The target is a GST C-terminal domain-containing protein from Pseudomonadota.

Target sequence: MAPDSNTRTETLNWLFWQMGAGPLLGGGFGHFYAYAPEKIEYAIDRYAMEAKRQLDVLDRQLGEHRFVAGADYTIADMAIWPWYGQVVLNQVYGAAEFLDAKSYANVMRWAEEIAARPAVRRGRRVNKVMGPPEEQLAERHSAADFD

Starting minibinder sequence: DDDDDIRDLLARLEPFVGGNDPMREFAQALRAELRDGNPRVKAFLGDPENRRIVITVFLLTALLDDLLRRFFHRRRR

A model of the two together, with the target as the first chain:
């Protein structure tokens, strides 16, 4: 349990937010922008508009709080970062310039801070070795990445 | 118990993650914070209601993402 009920409530609210928002970024925008065999400009633009709306929501929250649910890093950050942190740091889809990710300064600050956490670095090394080849670092395929 | 229940949570999430997708990164980041002994995470997941909510949110998020990917891969007839 978070130390108080407001922190628990905020943590749960943002978990539910990403449940509805994240798939539209990944399965929606990511699909049409990066993976679809045909580039459909209308679909890309429509999902980009939604992605930018989501980034604006997140940026406003992170302008007033260090982390998504407040002052402390919570499970909500852990759930949200893989969607939005990776996108703004241009680690998936190659869309950071297209979305003008740097204009979301608070999301950028938050994304970089979380990427630097030791636990996040350890978890991400496992994923990069075991993930799809196009997302793996070509120079890092060693047993050490699993520990 | 608290640590056993949390490890059970993480094990139940494993079959539903794949590749480099965000759900797998969520599960791995959570596992790493628990390994580091993060007291806030342990306290939050020590509540059975919070554990049930996290599992439900995880599964529904993964389902919605998969459904969007599958529907958008379909070709028009």
């Amino acid at each position: 349990m978070a130390p108080d009920s407001n922190t628990r409530t905020e943590t749960l609210n943002w978990l539910f937010w990403q449940m509805g928002a994240g798939p539209l970024l990944g399965g929606g925008f990511g699909h049409f922008y990066a993976y679809a065999p045909e580039k459909i400009e209308y679909a890309i633009d429509r999902y980009a508009m939604e992605a930018k709306r989501q980034l604006d929501v997140l940026d406003r929250q992170l302008g007033e709080h260090r982390f998504v649910a407040g002052a402390d890093y919570t499970i909500a950050d852990m759930a949200i970062w893989p969607w939005y942190g990776q996108v703004v740091l241009n680690q998936v889809y190659g869309a950071a310039e297209f979305l003008d990710a740097k204009s979301y300064a608070n999301v950028m600050r938050w994304a970089e801070e979380i990427a630097a956490r030791p636990a996040v670095r350890r978890g991400r090394r496992v994923n990069k070795v075991m993930g799809p080849p196009e997302e793996q670092l070509a120079e890092r395929h060693s047993a050490a990445d699993f520990d | 118990d608290d640590d056993d229940d949390i490890r059970d949570l993480l094990a139940r999430l494993e079959p539903f993650v794949g590749g480099n997708d965000p759900m797998r990164e969520f599960a791995q980041a959570l596992r790493a914070e628990l390994r580091d002994g993060n007291p806030r995470v342990k306290a939050f997941l020590g509540d059975p209601e919070n554990r049930r909510i996290v599992i439900t949110v995880f599964l529904l998020t993964a389902l919605l993402d998969d459904l969007l990917r599958r529907f958008f891969h379909r070709r028009r007839r």

All structures and outcomes here are computed predictions, and none has been tested by experiment.

## Trial 1

Problem: How does the starting binder fare with A32V/D36Q in helix 2 and A43E in helix 3?

Solution: Predicted binding is about the same, so the starting design remains the incumbent. V32 touches target A119 as alanine does, Q36 gives up a salt bridge to target R122, and E43 loses contact with target M1. That salt bridge appears dispensable here.

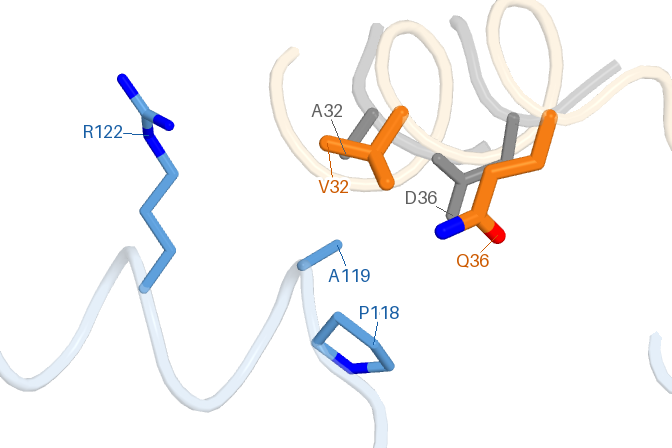
A32V/D36Q near target P118, A119 and R122, with old side chains gray, new ones orange and target residues blue. These views use one predicted model apiece and draw its polar contacts as dashes; only those that persist from model to model count as bonds in the text.

## Trial 2

Problem: What comes of G19K in a binder loop, with D21P/A32Q in helix 2?

Solution: This is a better predicted binder and becomes the incumbent. Q32 keeps the contact with target A119 and reaches farther, hydrogen bonding to target R122. Binder Q28 also gains target V126, though binder N20 loses a hydrogen bond to target E135. Binder positions 19 and 21 make no lasting contact before or after, so glutamine's amide is the likeliest contributor, although the other replacements could matter by reshaping the backbone.

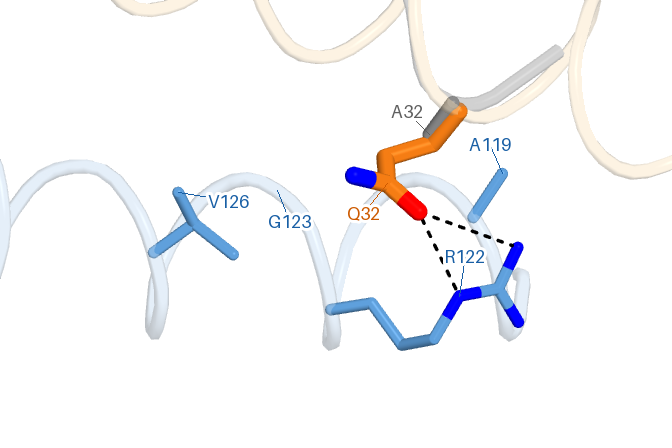
A32Q with target A119, R122, G123 and V126.

## Trial 3

Problem: What happens with P21N/L30V in the binder's helix 2 and T61W in helix 4?

Solution: The calculation disfavors the set. V30 still meets target I75 and M78, and N21 only grazes target W83. W61 keeps a hydrogen bond to target Q18 and spreads onto target G22, but the binder shifts and its V54 leaves target I75. Tryptophan may be too bulky for this spot.

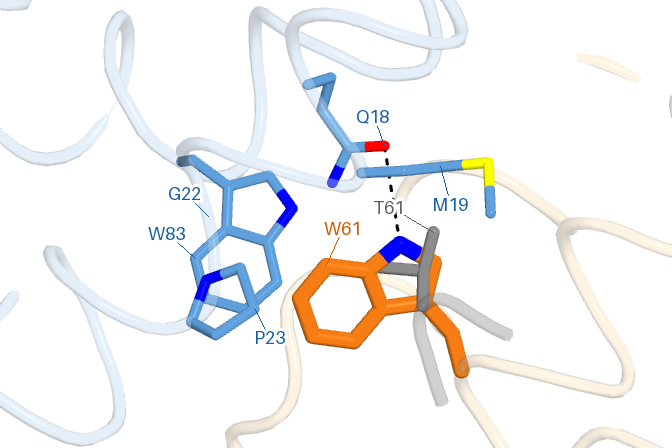
T61W with target Q18, M19, G22, P23 and W83.

## Trial 4

Problem: How does the binder respond to E14D/F16V in helix 1 and D65V in helix 4?

Solution: The calculation favors these replacements, and all are carried forward in the new incumbent. The helix 1 positions have no steady contact with the target. V65 stays against target P23 while letting go of target W83, and binder F58 gains target A79. Removing a charge from these largely nonpolar surroundings plausibly helps, since burying aspartate means stripping away its water, but V65 is not tested alone.

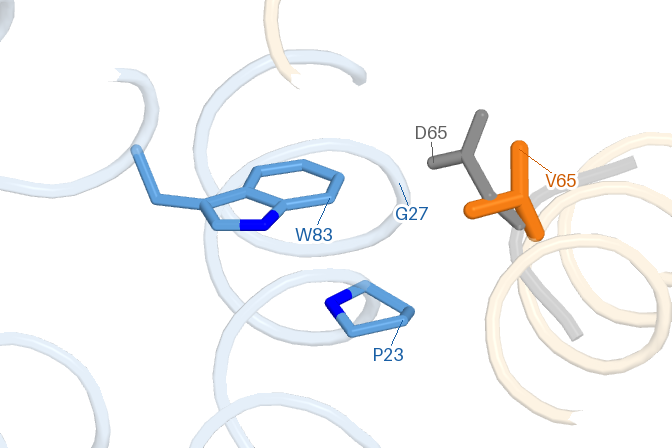
D65V with target P23, G27 and W83.

## Trial 5

Problem: What is the effect of E25F in the binder's helix 2 and F58Q/L64I in helix 4?

Solution: The calculation has no real preference, and the incumbent stays. F25 trades a salt bridge to target R124 for added contact with target W81 and V120. Q58 makes the opposite kind of trade, leaving target A79 to hydrogen bond with target Q18, while I64 still touches target P23. Gains and losses may cancel.

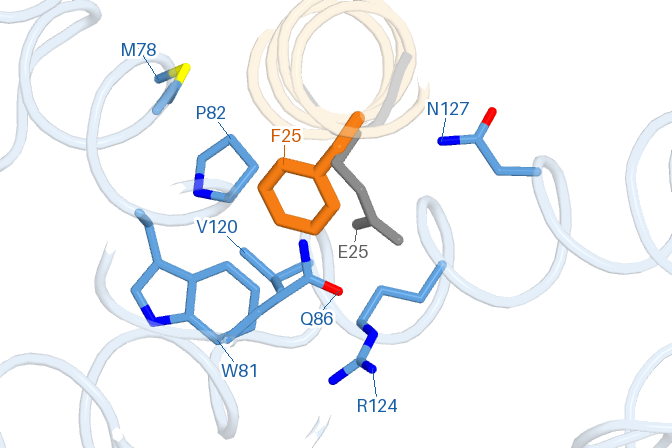
E25F with target W81, P82, V120 and R124.

## Trial 6

Problem: Where do P22L/Q28M in helix 2 and E49Q in helix 4 leave the binder?

Solution: It is a poorer predicted binder than the incumbent. L22 keeps target P82 and W83, and Q49 remains at the fringe of target R8. M28 loses target N127, as does binder R24, and binder A29 leaves target M78. Glutamine may suit the polar N127 better than methionine does, or losing proline may loosen the start of helix 2.

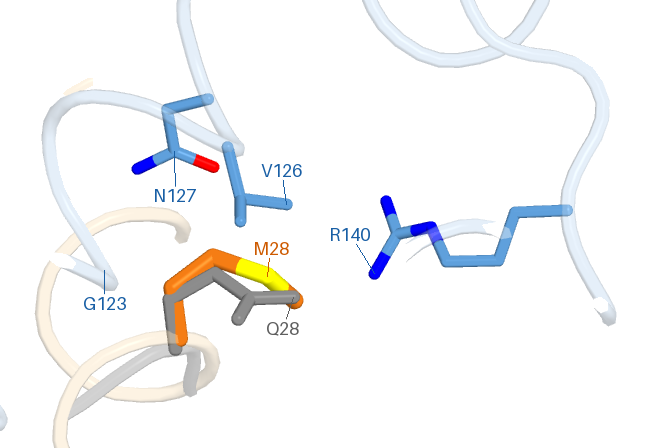
Q28M with target G123, V126 and N127.

## Trial 7

Problem: What follows from E25L/A29I in the binder's helix 2 and T61S in helix 4?

Solution: Predicted binding hardly changes, and the incumbent is kept. L25 loses the salt bridge to target R124, but both it and I29 reach target W81. S61 moves its hydrogen bond from target Q18 to the backbone of target M19. As with F25, extra nonpolar contact may compensate for the missing charge pair.

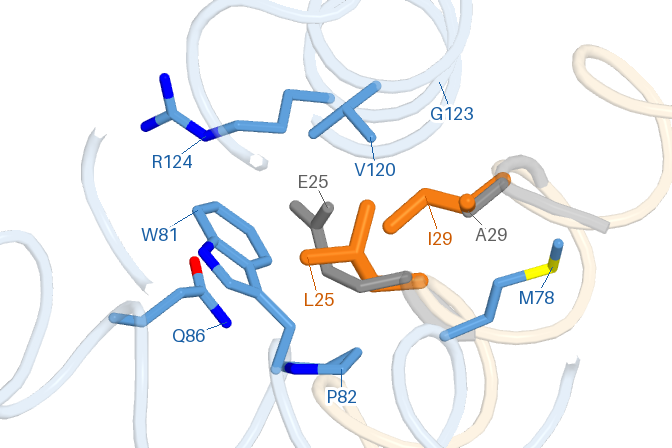
E25L/A29I with target M78, W81, P82, V120 and R124.

## Trial 8

Problem: How does the binder fare with E25S/D36Y in helix 2 and D47E in a loop?

Solution: This combination is disfavored by the calculation. S25 keeps target P82 but loses target R124 altogether. Y36 exchanges its salt bridge to target R122 for a hydrogen bond and wider contact, while E47 loses a faint contact with target R8. Unlike phenylalanine or leucine, serine offers nothing in return for the salt bridge at position 25, which may explain the decline.

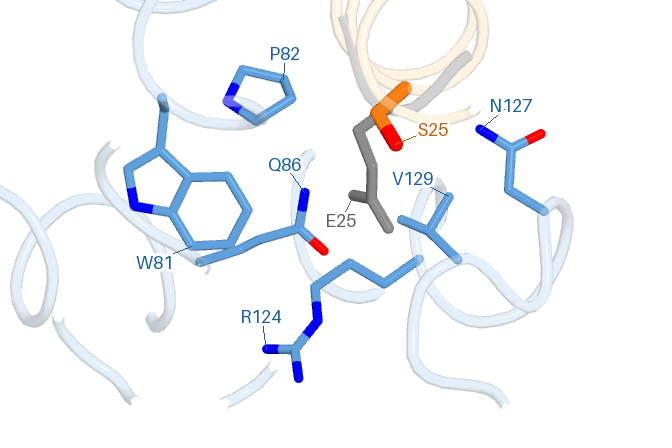
E25S with target W81, P82 and R124.

## Trial 9

Problem: What do E33D in helix 2 and V54Y/R76D in helix 4 do to the binder?

Solution: They make it a far poorer predicted binder. It cannot be placed reliably on the target, so there are no new contacts to interpret. In the incumbent, E33 forms a salt bridge with target R117, V54 rests against target I75, and R76 touches target P37. A shortened acid or an oversized ring could disturb that fit, but the cause is unresolved.

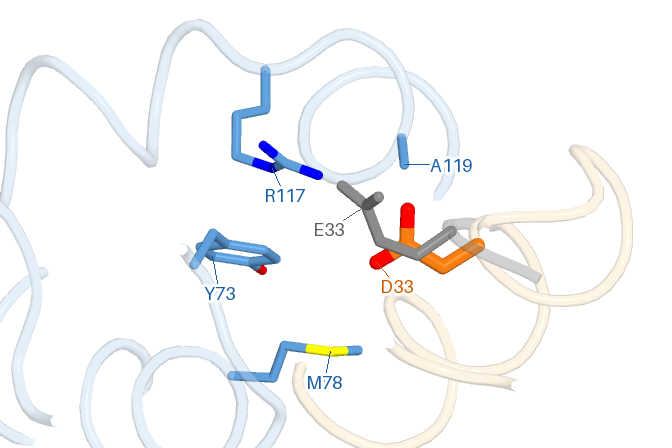
E33D with target Y73, M78, R117 and A119.

## Trial 10

Problem: What happens with L30F/R40E/L60M, in binder helices 2, 3 and 4 respectively?

Solution: The calculation strongly disfavors them. F30 and M60 keep their predecessors' partners, target I75 and M78 for the first and target M19 for the second. E40, however, turns a salt bridge with target D72 into a meeting of negative charges. Repulsion is the simplest explanation, though the larger F30 may also crowd its site.

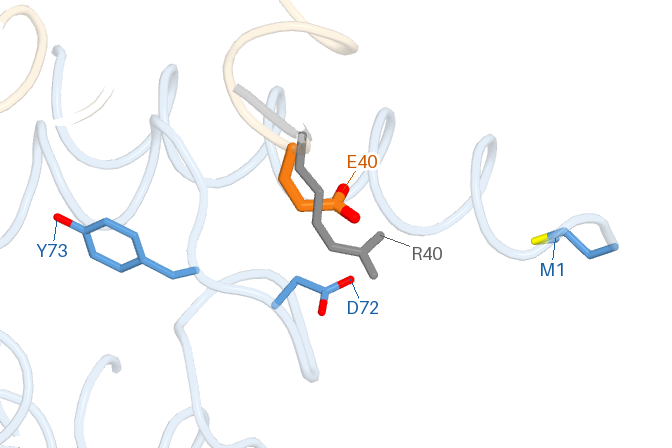
R40E with target M1, D72 and Y73.

## Trial 11

Problem: How does the binder respond to A43L in helix 3 and N50Y/L60F in helix 4?

Solution: The result is a poorer predicted binder. L43 gains target M1 and A2, and F60 stays on target M19. Y50 reaches target L12 but forfeits asparagine's hydrogen bond to target R8, while binder F26 and V54 both lose target I75. Added bulk at the edges may ease the center away from the target.

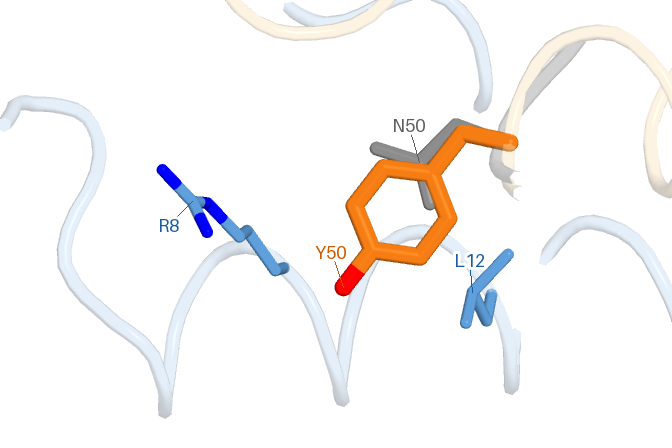
N50Y with target R8 and L12.

## Trial 12

Problem: What comes of K19A in a binder loop and P22F/M23S in helix 2?

Solution: The variant is about level in predicted binding and is not adopted. F22 keeps target P82 and W83 and adds target L137, while A19 and S23 make no lasting contact. Proline therefore seems optional at position 22, which points tentatively toward Q28M as the trouble in trial 6.

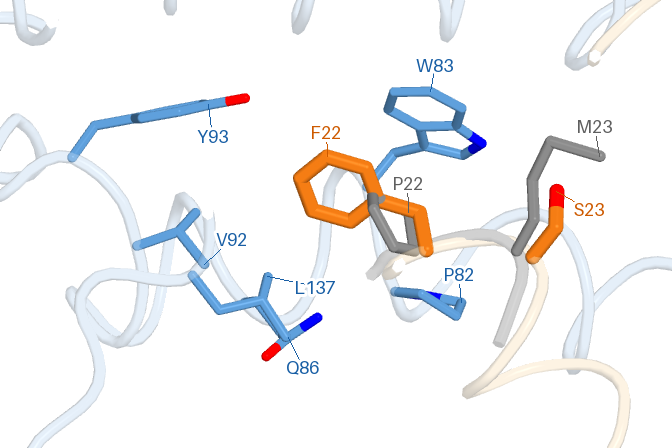
P22F/M23S with target P82, W83 and L137.

## Trial 13

Problem: What is the effect of A43E in the binder's helix 3 and I53M/T61I in helix 4?

Solution: The calculation rates the designs about equally, leaving the incumbent in place. M53 lies against target L12 and F16 as isoleucine does, and E43 comes near the like-charged target D4. I61 keeps target M19 but loses target P23 and the hydrogen bond to target Q18, suggesting that this bond is not essential.

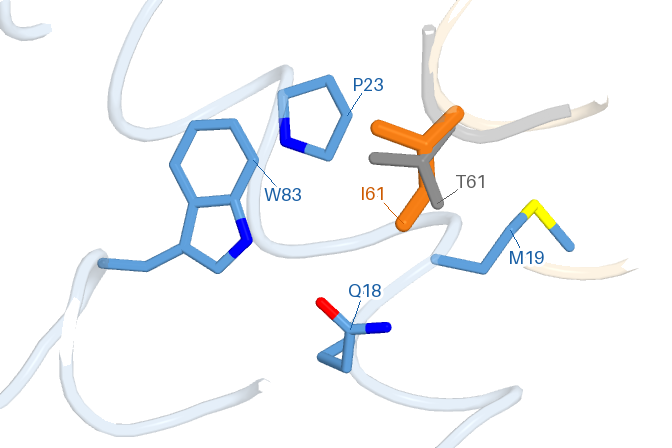
T61I with target Q18, M19, P23 and W83.

## Trial 14

Problem: Where do R40K in helix 3 and V57A/V65T in helix 4 leave the binder?

Solution: It comes out a poorer predicted binder. K40 preserves the salt bridge to target D72, and A57 still meets target L15 and F16, though with a smaller side chain. The more polar T65 only brushes target P23 and W83. Thinner hydrophobic contact along helix 4 is a plausible cause, although lysine may not fully substitute for arginine.

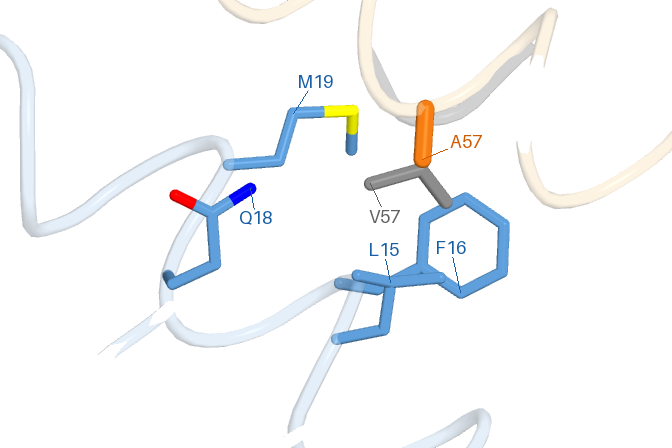
V57A with target L15, F16, Q18 and M19.

## Trial 15

Problem: What follows from Q32F in the binder's helix 2 and V54L/L68I in helix 4?

Solution: The variant is disfavored by the calculation. F32 spreads onto target G123 and V126 but loses the hydrogen bond to target R122. Binder Q28 loses target V126 and N127, and binder R24 loses its backbone hydrogen bond to that asparagine, so the ring may be displacing useful neighbors. L54 only skims target I75, while I68 retains target P23 and L24.

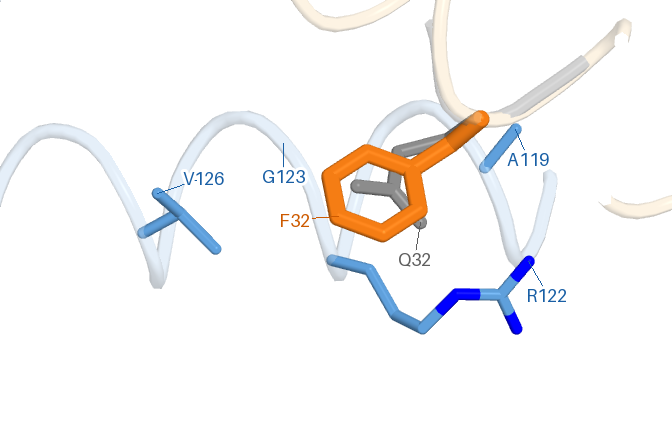
Q32F with target A119, R122, G123 and V126.

## Trial 16

Problem: How does the binder fare with E33D in helix 2 and R40T/F44W in helix 3?

Solution: This is a much poorer predicted binder. D33 keeps the salt bridge to target R117 but no longer reaches target Y73 or A119. T40 loses the salt bridge to target D72. W44 adds target P3 to phenylalanine's contacts, while binder V57 leaves target L15. The shortened side chains are natural suspects, given trials 9 and 10, but tryptophan's bulk could contribute.

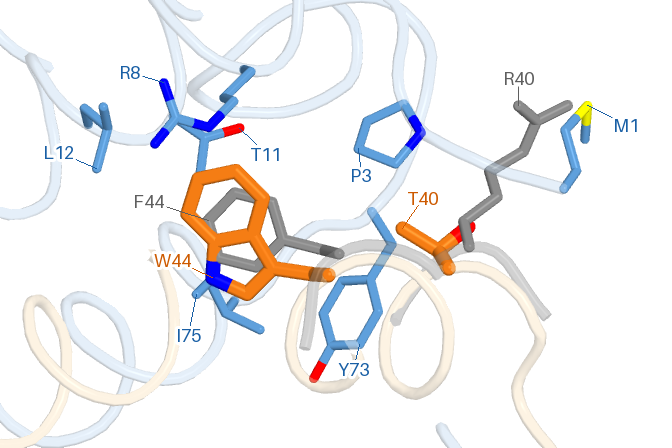
R40T/F44W with target P3, R8, T11, L12, Y73 and I75.

## Trial 17

Problem: What happens with N20I in a binder loop and F26Y/Q32L in helix 2?

Solution: The calculation disfavors the set by a wide margin. I20 remains at the fringe of target W83. L32 loses the hydrogen bond to target R122, and binder R24 and Q28 suffer the same losses as with F32. Y26 keeps target I75, M78 and A79, but brings a hydroxyl to this nonpolar patch. The cost of burying it may explain the steeper decline.

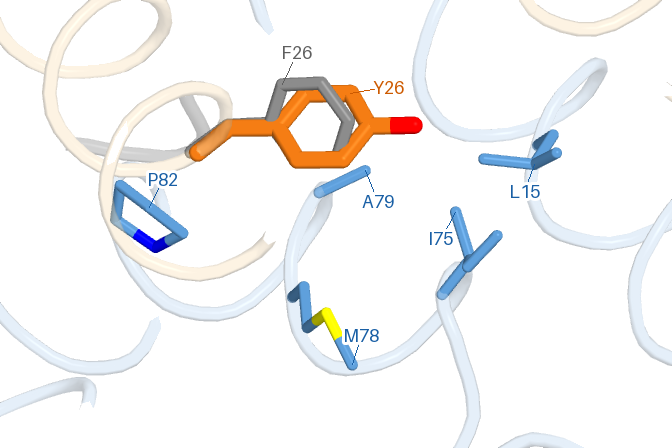
F26Y with target L15, I75, M78, A79 and P82.

## The resulting design

The best design is the incumbent from trial 4, which carries E14D/F16V/G19K/D21P/A32Q/D65V. It is a far better predicted binder than the start, and its interface is modelled with confidence.

Final sequence: DDDDDIRDLLARLDPVVGKNPPMREFAQALRQELRDGNPRVKAFLGDPENRRIVITVFLLTALLVDLLRRFFHRRRR

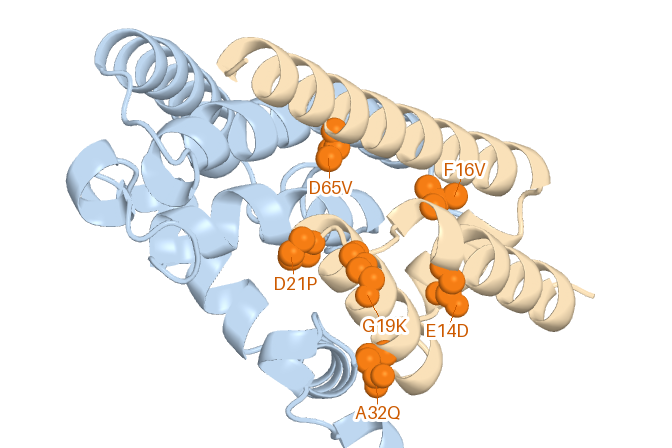
The final complex, with the target pale blue, the binder pale orange and side chains that differ from the start as orange spheres.

## What this target wants

Because every trial bundles replacements, preferences at single positions are inferences. The predictions favor a closely fitted nonpolar center, with binder F26, L30, F44 and V54 around target I75. Binder helix 4 extends that surface through V57 on target L15 and F16, and V65 on target P23.

Around this center, they favor polar side chains of suitable reach and charge: binder Q32 for target R122, E33 for target R117, R40 for target D72, N50 for target R8 and Q28 beside target N127. Binder position 25 accepts either glutamate or a sizeable hydrophobic residue, and position 61 tolerates threonine, serine or isoleucine.

The predictions disfavor sets that remove or reverse the binder's charge at 40, shorten 33, put a very small residue at 25 or 57, add a hydroxyl at 26, enlarge 54, or place a large hydrophobic residue at 32 or tryptophan at 61. They lean toward preserving the fit and the polar pairings over adding bulk to touch more of the target.